The binder covers a mostly helical face of DNA-directed RNA polymerase subunit omega, where nonpolar side chains and threonines lie between positively charged residues. All structures and outcomes here are computed rather than measured, with each mutation's effect inferred from how a predicted interface is rated.

Target sequence: MARITVEDCLNQIPNRFKLTLAATYRARELVQGHAPRLDSKDKPTVTALREIASGLTGLEMLRKVPT

The starting design is an 88-residue minibinder that meets this face with its first two helices: SKKEEAEEDVEMLLHHGNLLLNHPGEESPELVEILAEISELFGLTQAAAFLREVVADMKKNGGISKKMKKKIKKYLKKFEKIQKKLNQ

The two are predicted to dock like this:
């Protein structure tokens, strides 16, 4: 499903590289069974992008990268 | 802008390509598959298709095969050329 736009996500994270990384790490959490932060019937990748577009998930996901 | 978007997309692909070549244990097939799905949602369909080839190789061989490493190096050279043009 493509009802969210990349622009909606870019309003929250105005860098496509950082946006893609944050979305990827969050989608992995959702695949692993973590609870979504919004009511979603979408697959984990779309759900992660919807969370970011809504401001519920953000750059904090990048802090989960090992040093 | 379209130039900034292209630069950031190329940076993403270079980042993951180098991880796959130099630190394959830090990229799981699960993570690469998720990256492919998100790349497709951003309209990067050729990159998504290639990443899915990498996932299939990783699952079949328990890692990245020598043949796939050559393909990744070829893609990295392509993206490095694109990056240089974007910096002009």
């Amino acid at each position: 499903m493509a009802r969210i736009t990349v622009e909606d996500c870019l309003n929250q994270i105005p860098n496509r590289f950082k946006l893609t990384l944050a979305a990827t790490y969050r989608a992995r959490e959702l695949v692993q069974g973590h609870a979504p932060r919004l009511d979603s019937k979408d697959k984990p990748t779309v759900t992660a992008l919807r969370e970011i577009a809504s401001g519920l998930t953000g750059l904090e996901m990048l802090r989960k990268v090992p040093t | 802008s379209k130039k900034e978007e292209a630069e950031e997309d190329v940076e993403m692909l270079l980042h993951h390509g180098n991880l796959l070549l130099n630190h394959p244990g830090e990229e799981s097939p699960e993570l690469v598959e998720i990256l492919a799905e998100i790349s497709e949602l951003f309209g990067l369909t050729q990159a998504a298709a290639f990443l899915r080839e990498v996932v299939a190789d990783m699952k079949k061989n328990g890692g990245i095969s020598k043949k796939m490493k050559k393909k990744i190096k070829k893609y990295l050279k392509k993206f490095e050329k694109i990056q240089k043009k974007l910096n002009q």

Each variant is made from, and compared with, the incumbent, meaning the best design so far.

Q: What happens with E5K in the binder's first helix and I34K in its second?

A: Predicted affinity falls sharply, and the starting design remains the incumbent. Binder Glu5 lies against target Arg16, and binder Ile34 against target Thr24, Ala27 and Arg28. With the lysines, no reliable complex emerges. Each brings positive charge near an arginine, so repulsion is plausible, but this variant cannot apportion the blame.

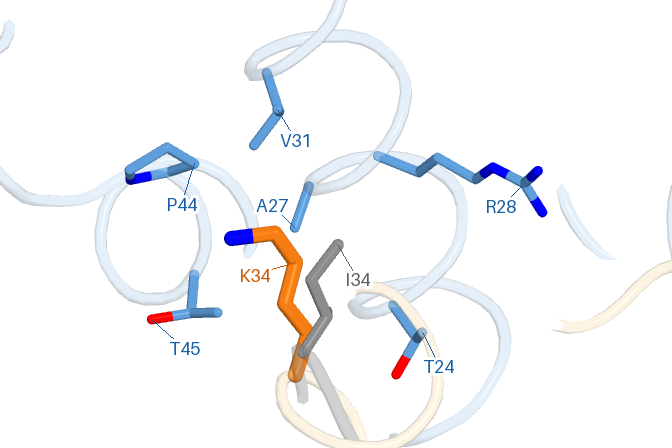
I34K, with the old side chain in gray, the new one in orange, and target residues including Thr24, Ala27 and Arg28 in blue. Each close-up shows one of several predicted models, with close polar atoms joined by dashes; the discussion ignores those that don't recur across predictions.

Q: How does E8T, in the first helix, fare?

A: The modelled interface is about as good as before, and the incumbent stays. Binder Glu8 hydrogen-bonds to target Asn15 and the backbone of Arg16. Threonine gives up Asn15 but still touches and hydrogen-bonds to Arg16, apparently an even trade.

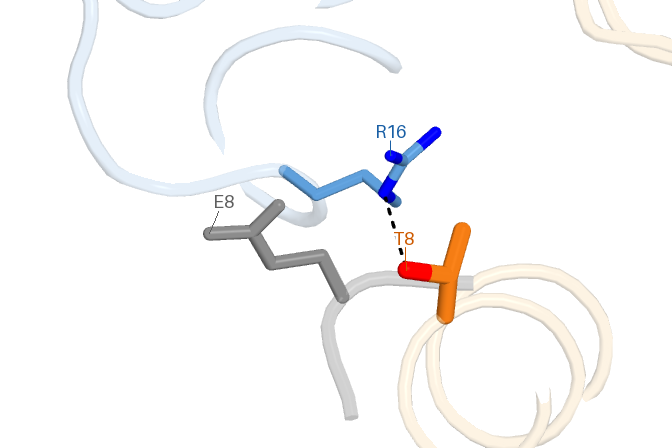
E8T beside target Arg16, with the old binder overlaid on the new pose.

Q: What follows from pairing I34N and F42D in the second helix?

A: The variant is predicted to bind far worse and is dropped. Binder Phe42 normally nestles among target Val6, Leu19, Thr20 and Leu49, while binder Ile34 covers the area around target Ala27. The variant cannot be placed with confidence. Polar side chains are costly to strip of water, and these largely nonpolar surfaces probably offer little in return.

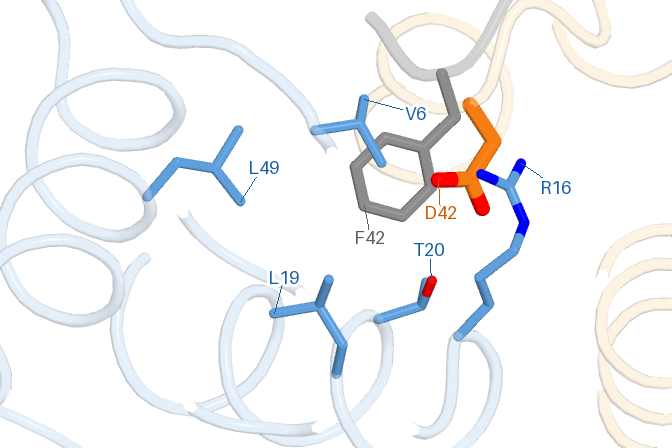
F42D overlaid on the earlier pose, among target Val6, Arg16, Leu19, Thr20 and Leu49.

Q: What does L35R do in the second helix?

A: Predicted affinity holds roughly steady, so the mutation is not kept. Binder Leu35 only grazes target Thr20 and Thr24, whereas arginine rests against Thr24. Elsewhere, binder Glu5 gains a salt bridge to target Arg16, binder Met12 reaches target Leu21, and binder Ile34 trades its former partners for target Thr45. These gains and losses may cancel.

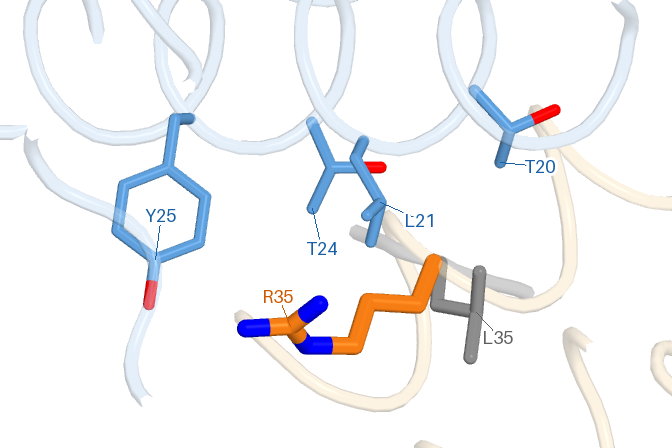
L35R near target Thr20, Leu21, Thr24 and Tyr25.

Q: What comes of reversing a first-helix charge with E8K?

A: The variant is predicted to bind about equally well, and the incumbent stands. The glutamate's hydrogen bonds to target Asn15 and Arg16 disappear, and lysine finds no lasting partner. Those bonds seem to contribute little, perhaps because water can satisfy the same groups.

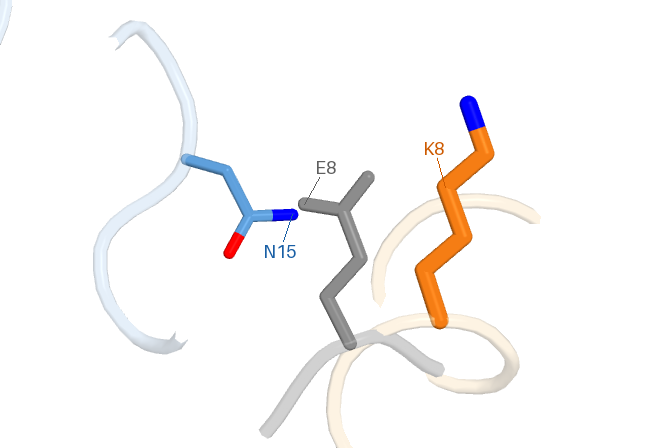
E8K near target Asn15, with the old binder overlaid on the new pose.

Q: How does the second helix take an aromatic ring through L31F?

A: There is no real change in the modelled interface, and leucine stays. Both side chains lie against target Thr24, Tyr25 and Arg28. The ring fits but reaches nothing new, which may explain the tie.

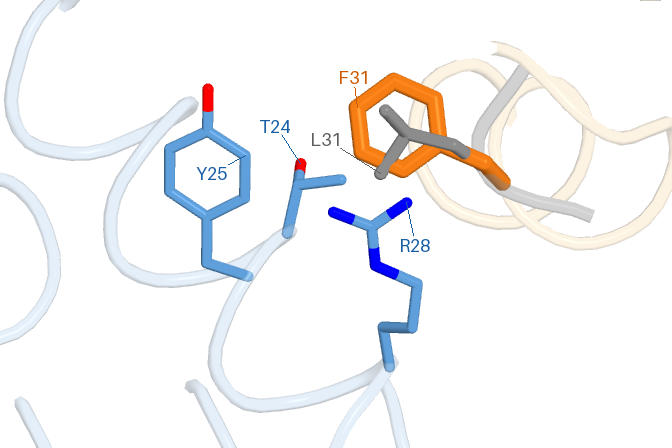
L31F with target Thr24, Tyr25 and Arg28.

Q: What is the effect of F42E alone?

A: The modelled interface deteriorates severely, and the variant is rejected. The ring that contacts target Val6, Leu19, Thr20 and Leu49 becomes a charged side chain, and no dependable binding arrangement remains. This single mutation suffices for the damage, suggesting that the patch needs a hydrophobic partner.

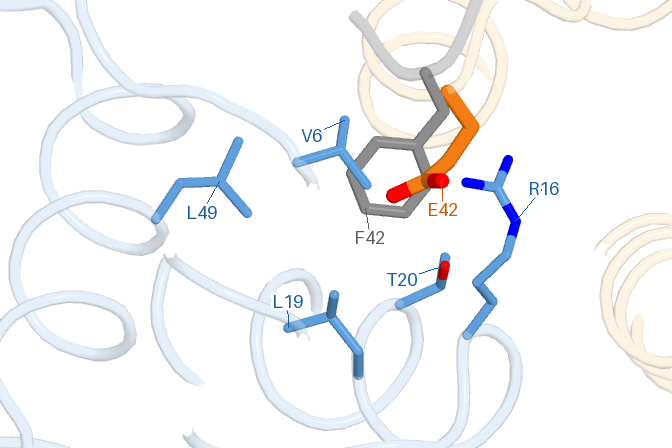
F42E overlaid on the earlier pose, with target Val6, Arg16, Leu19, Thr20 and Leu49.

Q: What if E37Q removes a charge from the second helix?

A: Predicted affinity is essentially unchanged, and glutamate is retained. Binder Glu37 touches target Thr45, as does the similarly shaped glutamine. That contact appears not to require a charge.

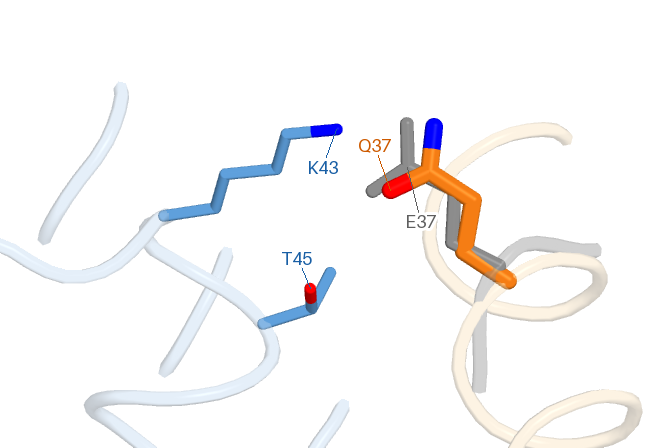
E37Q beside target Lys43 and Thr45.

Q: How do E11F and H15F, both in the first helix, perform together?

A: The pair is predicted to bind much like the incumbent and is not adopted. Binder Glu11 and His15 both contact target Phe17. The new Phe11 keeps that contact, but Phe15 merely brushes target Tyr25, and binder Glu8 no longer rests against target Arg16. The added hydrophobic surface seems to find little more to cover.

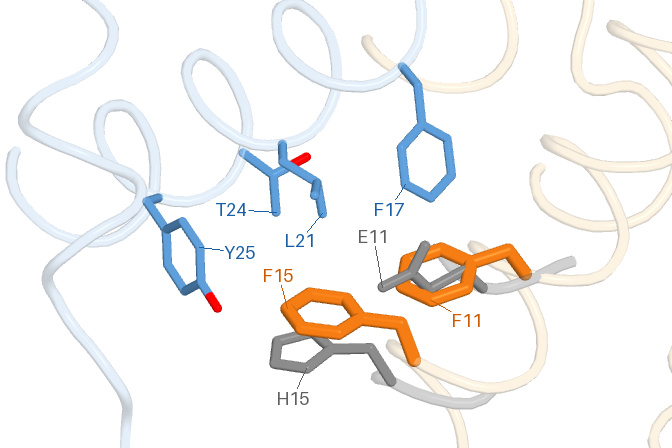
E11F and H15F near target Phe17, Leu21, Thr24 and Tyr25, with the old binder overlaid on the new pose.

Q: What about another first-helix pair, E8D and L19M?

A: Predicted affinity rises, and this variant becomes the incumbent. Binder Asp8 touches target Arg16 without the glutamate's hydrogen bonds, while neither leucine nor methionine at binder position 19 contacts the target consistently. Target Arg16 also gains a salt bridge from binder Glu5 and a contact from binder Leu44. That adjustment may help, but the mutated residues' own contacts do not explain the gain, and neither mutation can be credited alone.

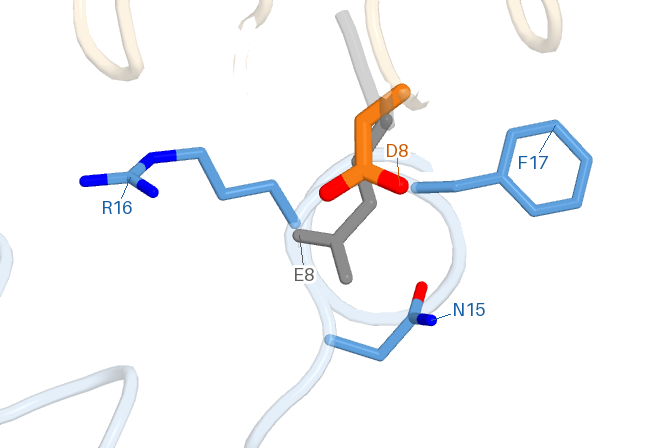
E8D with target Asn15, Arg16 and Phe17.

Q: What results from placing I34Y and S39Y in the second helix?

A: The variant is predicted to bind more weakly and is set aside. In this incumbent, binder Ile34 contacts target Thr24, whereas tyrosine meets Ala27, Val31 and Thr45. Binder position 39 only skims target Thr20 either way. Binder Asp9 gains a salt bridge to target Arg16, but binder Leu44 loses that arginine, and binder Phe42 loses target Thr20 and Leu49. The added bulk may shift the helix out of its seat.

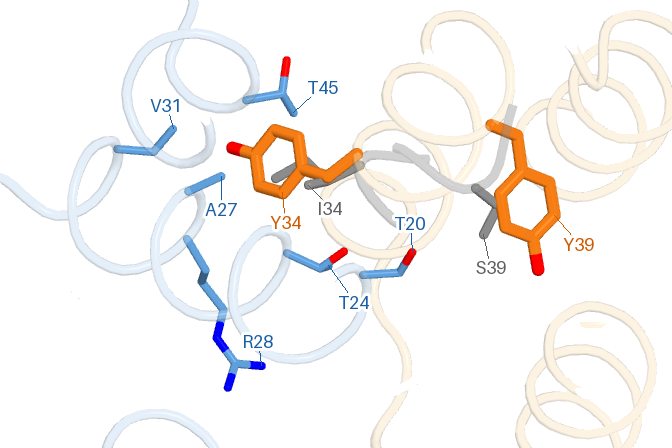
I34Y and S39Y with target residues including Thr20, Thr24, Ala27, Val31 and Thr45.

Q: How does F42E behave with Asp8 and Met19 now in the binder?

A: Predicted affinity again drops steeply, so phenylalanine stays. Here binder Phe42 contacts target Val6, Cys9, Leu19, Thr20 and Leu49, and its backbone hydrogen-bonds to target Arg16. Glutamate leaves the binder without a credible placement, presumably because burying a charge remains costly.

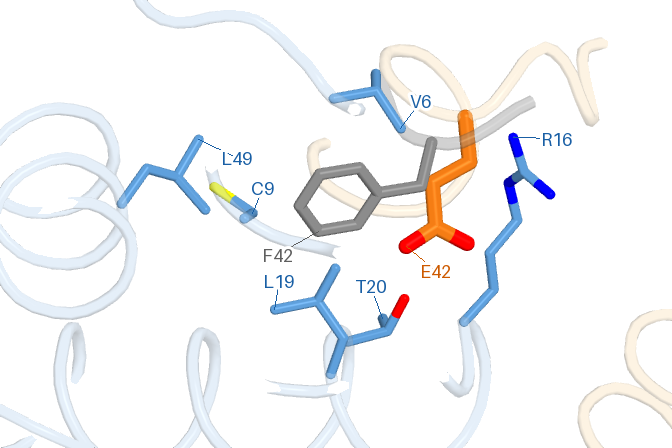
F42E overlaid on the earlier pose, amid target residues including Val6, Cys9, Leu19 and Leu49.

Q: What does I38M, in the middle of the second helix, bring?

A: The modelled interface improves greatly, making this the incumbent. Binder Ile38 touches target Thr20, Ala23, Thr24 and Thr45. Methionine gives up Thr20, keeps the others and reaches target Leu49. Its longer, unbranched side chain probably fits between the target's helices better than isoleucine, which branches close to the backbone.

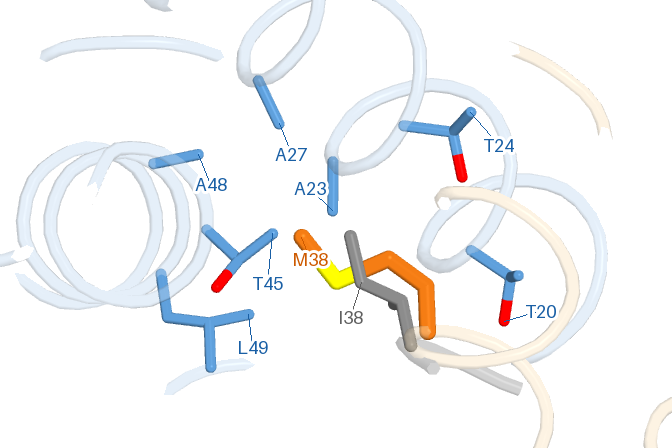
I38M among target residues including Thr20, Ala23, Thr24, Thr45 and Leu49.

Q: What happens when I34K is made by itself?

A: This variant is predicted to bind far more weakly and is discarded. Binder Ile34 sits against target Thr24, Ala27 and Arg28, and with lysine no trustworthy complex forms. The likely cause is a nonpolar contact exchanged for a positive charge beside Arg28. In this background, the damage needs no help from E5K.

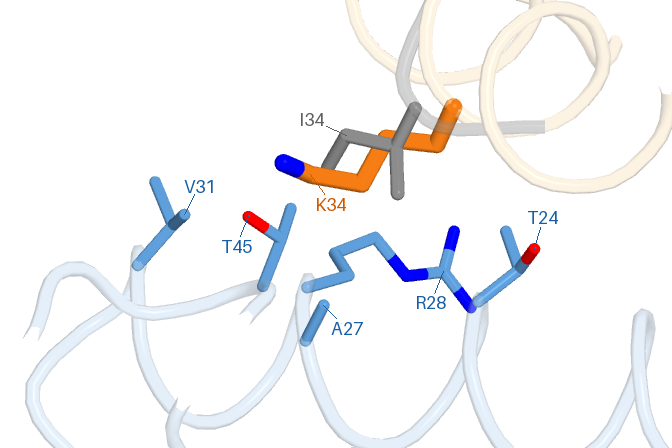
I34K overlaid on the earlier pose, with target Thr24, Ala27, Arg28, Val31 and Thr45.

Q: How does L35D, in the second helix, compare?

A: It is predicted to bind more tightly and takes over as incumbent. Aspartate keeps the leucine's contact with target Thr24 and adds a salt bridge to target Arg28. The first helix also adjusts: binder His15 meets target Leu21 and hydrogen-bonds to Tyr25, binder Met19 reaches target Pro66, and binder Glu5 and Asp8 let go of target Arg16. Charge pairing is a reasonable explanation, since arginine here, unable to form that bridge, brings no gain in the starting design.

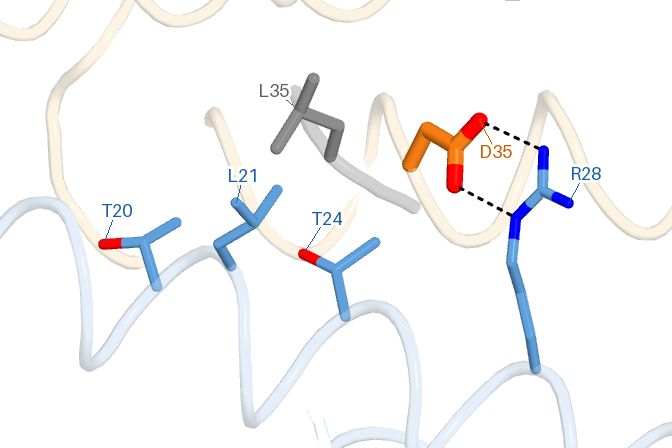
L35D with target Thr20, Leu21, Thr24 and Arg28.

Q: What does E37Q do in this incumbent?

A: Predicted affinity stays about level, and glutamate remains. Binder Glu37 now forms a salt bridge with target Lys43 and a hydrogen bond with Thr45. Glutamine loses both and scarcely reaches Thr45, which also loses contact with binder Ile34. The contacts alone would suggest a penalty, so they do not explain the tie.

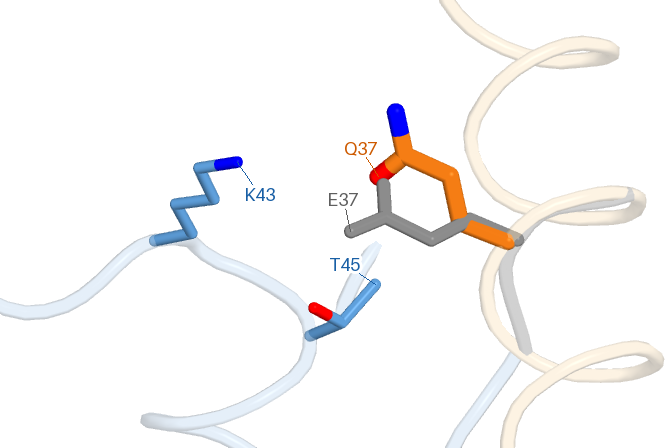
E37Q next to target Lys43 and Thr45.

Q: What comes of M19Y in the first helix with F42L in the second?

A: The modelled interface is comparable, and the incumbent is kept. Tyrosine touches target Pro66 as methionine does. Leucine preserves the ring's contacts with target Val6, Leu19, Thr20 and Leu49, and its backbone hydrogen-bonds to target Arg16. The first helix regains contacts with target Arg16 and Phe17, while binder His15 loses its hydrogen bond to target Tyr25 and binder His23 leaves target Pro66. Hydrophobicity may matter more than aromaticity at position 42, though leucine is not tested alone.

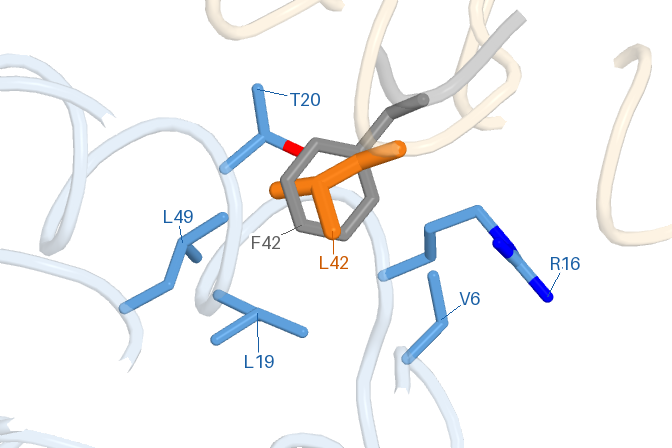
F42L among target Val6, Arg16, Leu19, Thr20 and Leu49.

The best design carries E8D, L19M, L35D and I38M, and is predicted to bind far better than the start: SKKEEAEDDVEMLLHHGNMLLNHPGEESPELVEIDAEMSELFGLTQAAAFLREVVADMKKNGGISKKMKKKIKKYLKKFEKIQKKLNQ

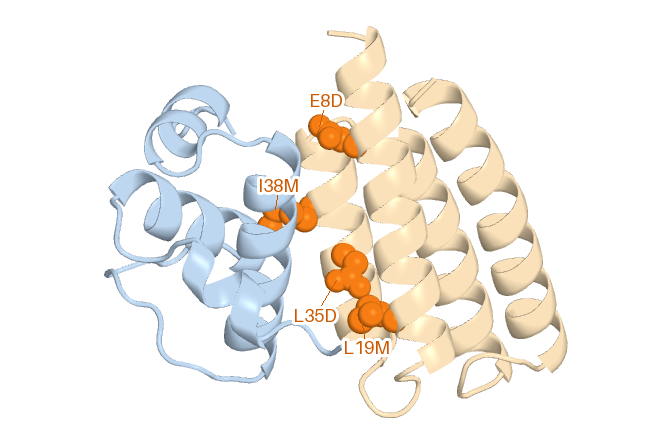
The final complex, with the target in pale blue, the binder in pale orange, and the E8D, L19M, L35D and I38M side chains as orange spheres.

Against this target, the predictions favor a hydrophobic stripe along the binder's second helix. Isoleucine suits position 34, against target Ala27 and Arg28, and methionine suits position 38, reaching from target Ala23 to Leu49. Position 42 calls for phenylalanine, or possibly leucine, against target Val6, Leu19 and Leu49. Beside the stripe, they favor aspartate at binder position 35, paired with target Arg28.

The first helix covers target Phe17, Leu21 and Tyr25, chiefly through binder Met12 and His15, and binder Asp8 and Met19 are favored as a pair. Binder positions 8, 11, 15, 31 and 37 tolerate the substitutions tried, in some cases despite lost hydrogen bonds or a lost salt bridge. The predictions argue against lysine at binder position 34 and glutamate at 42 and, on the evidence of paired mutations only, against Asn34 with Asp42 or bulky tyrosines at 34 and 39.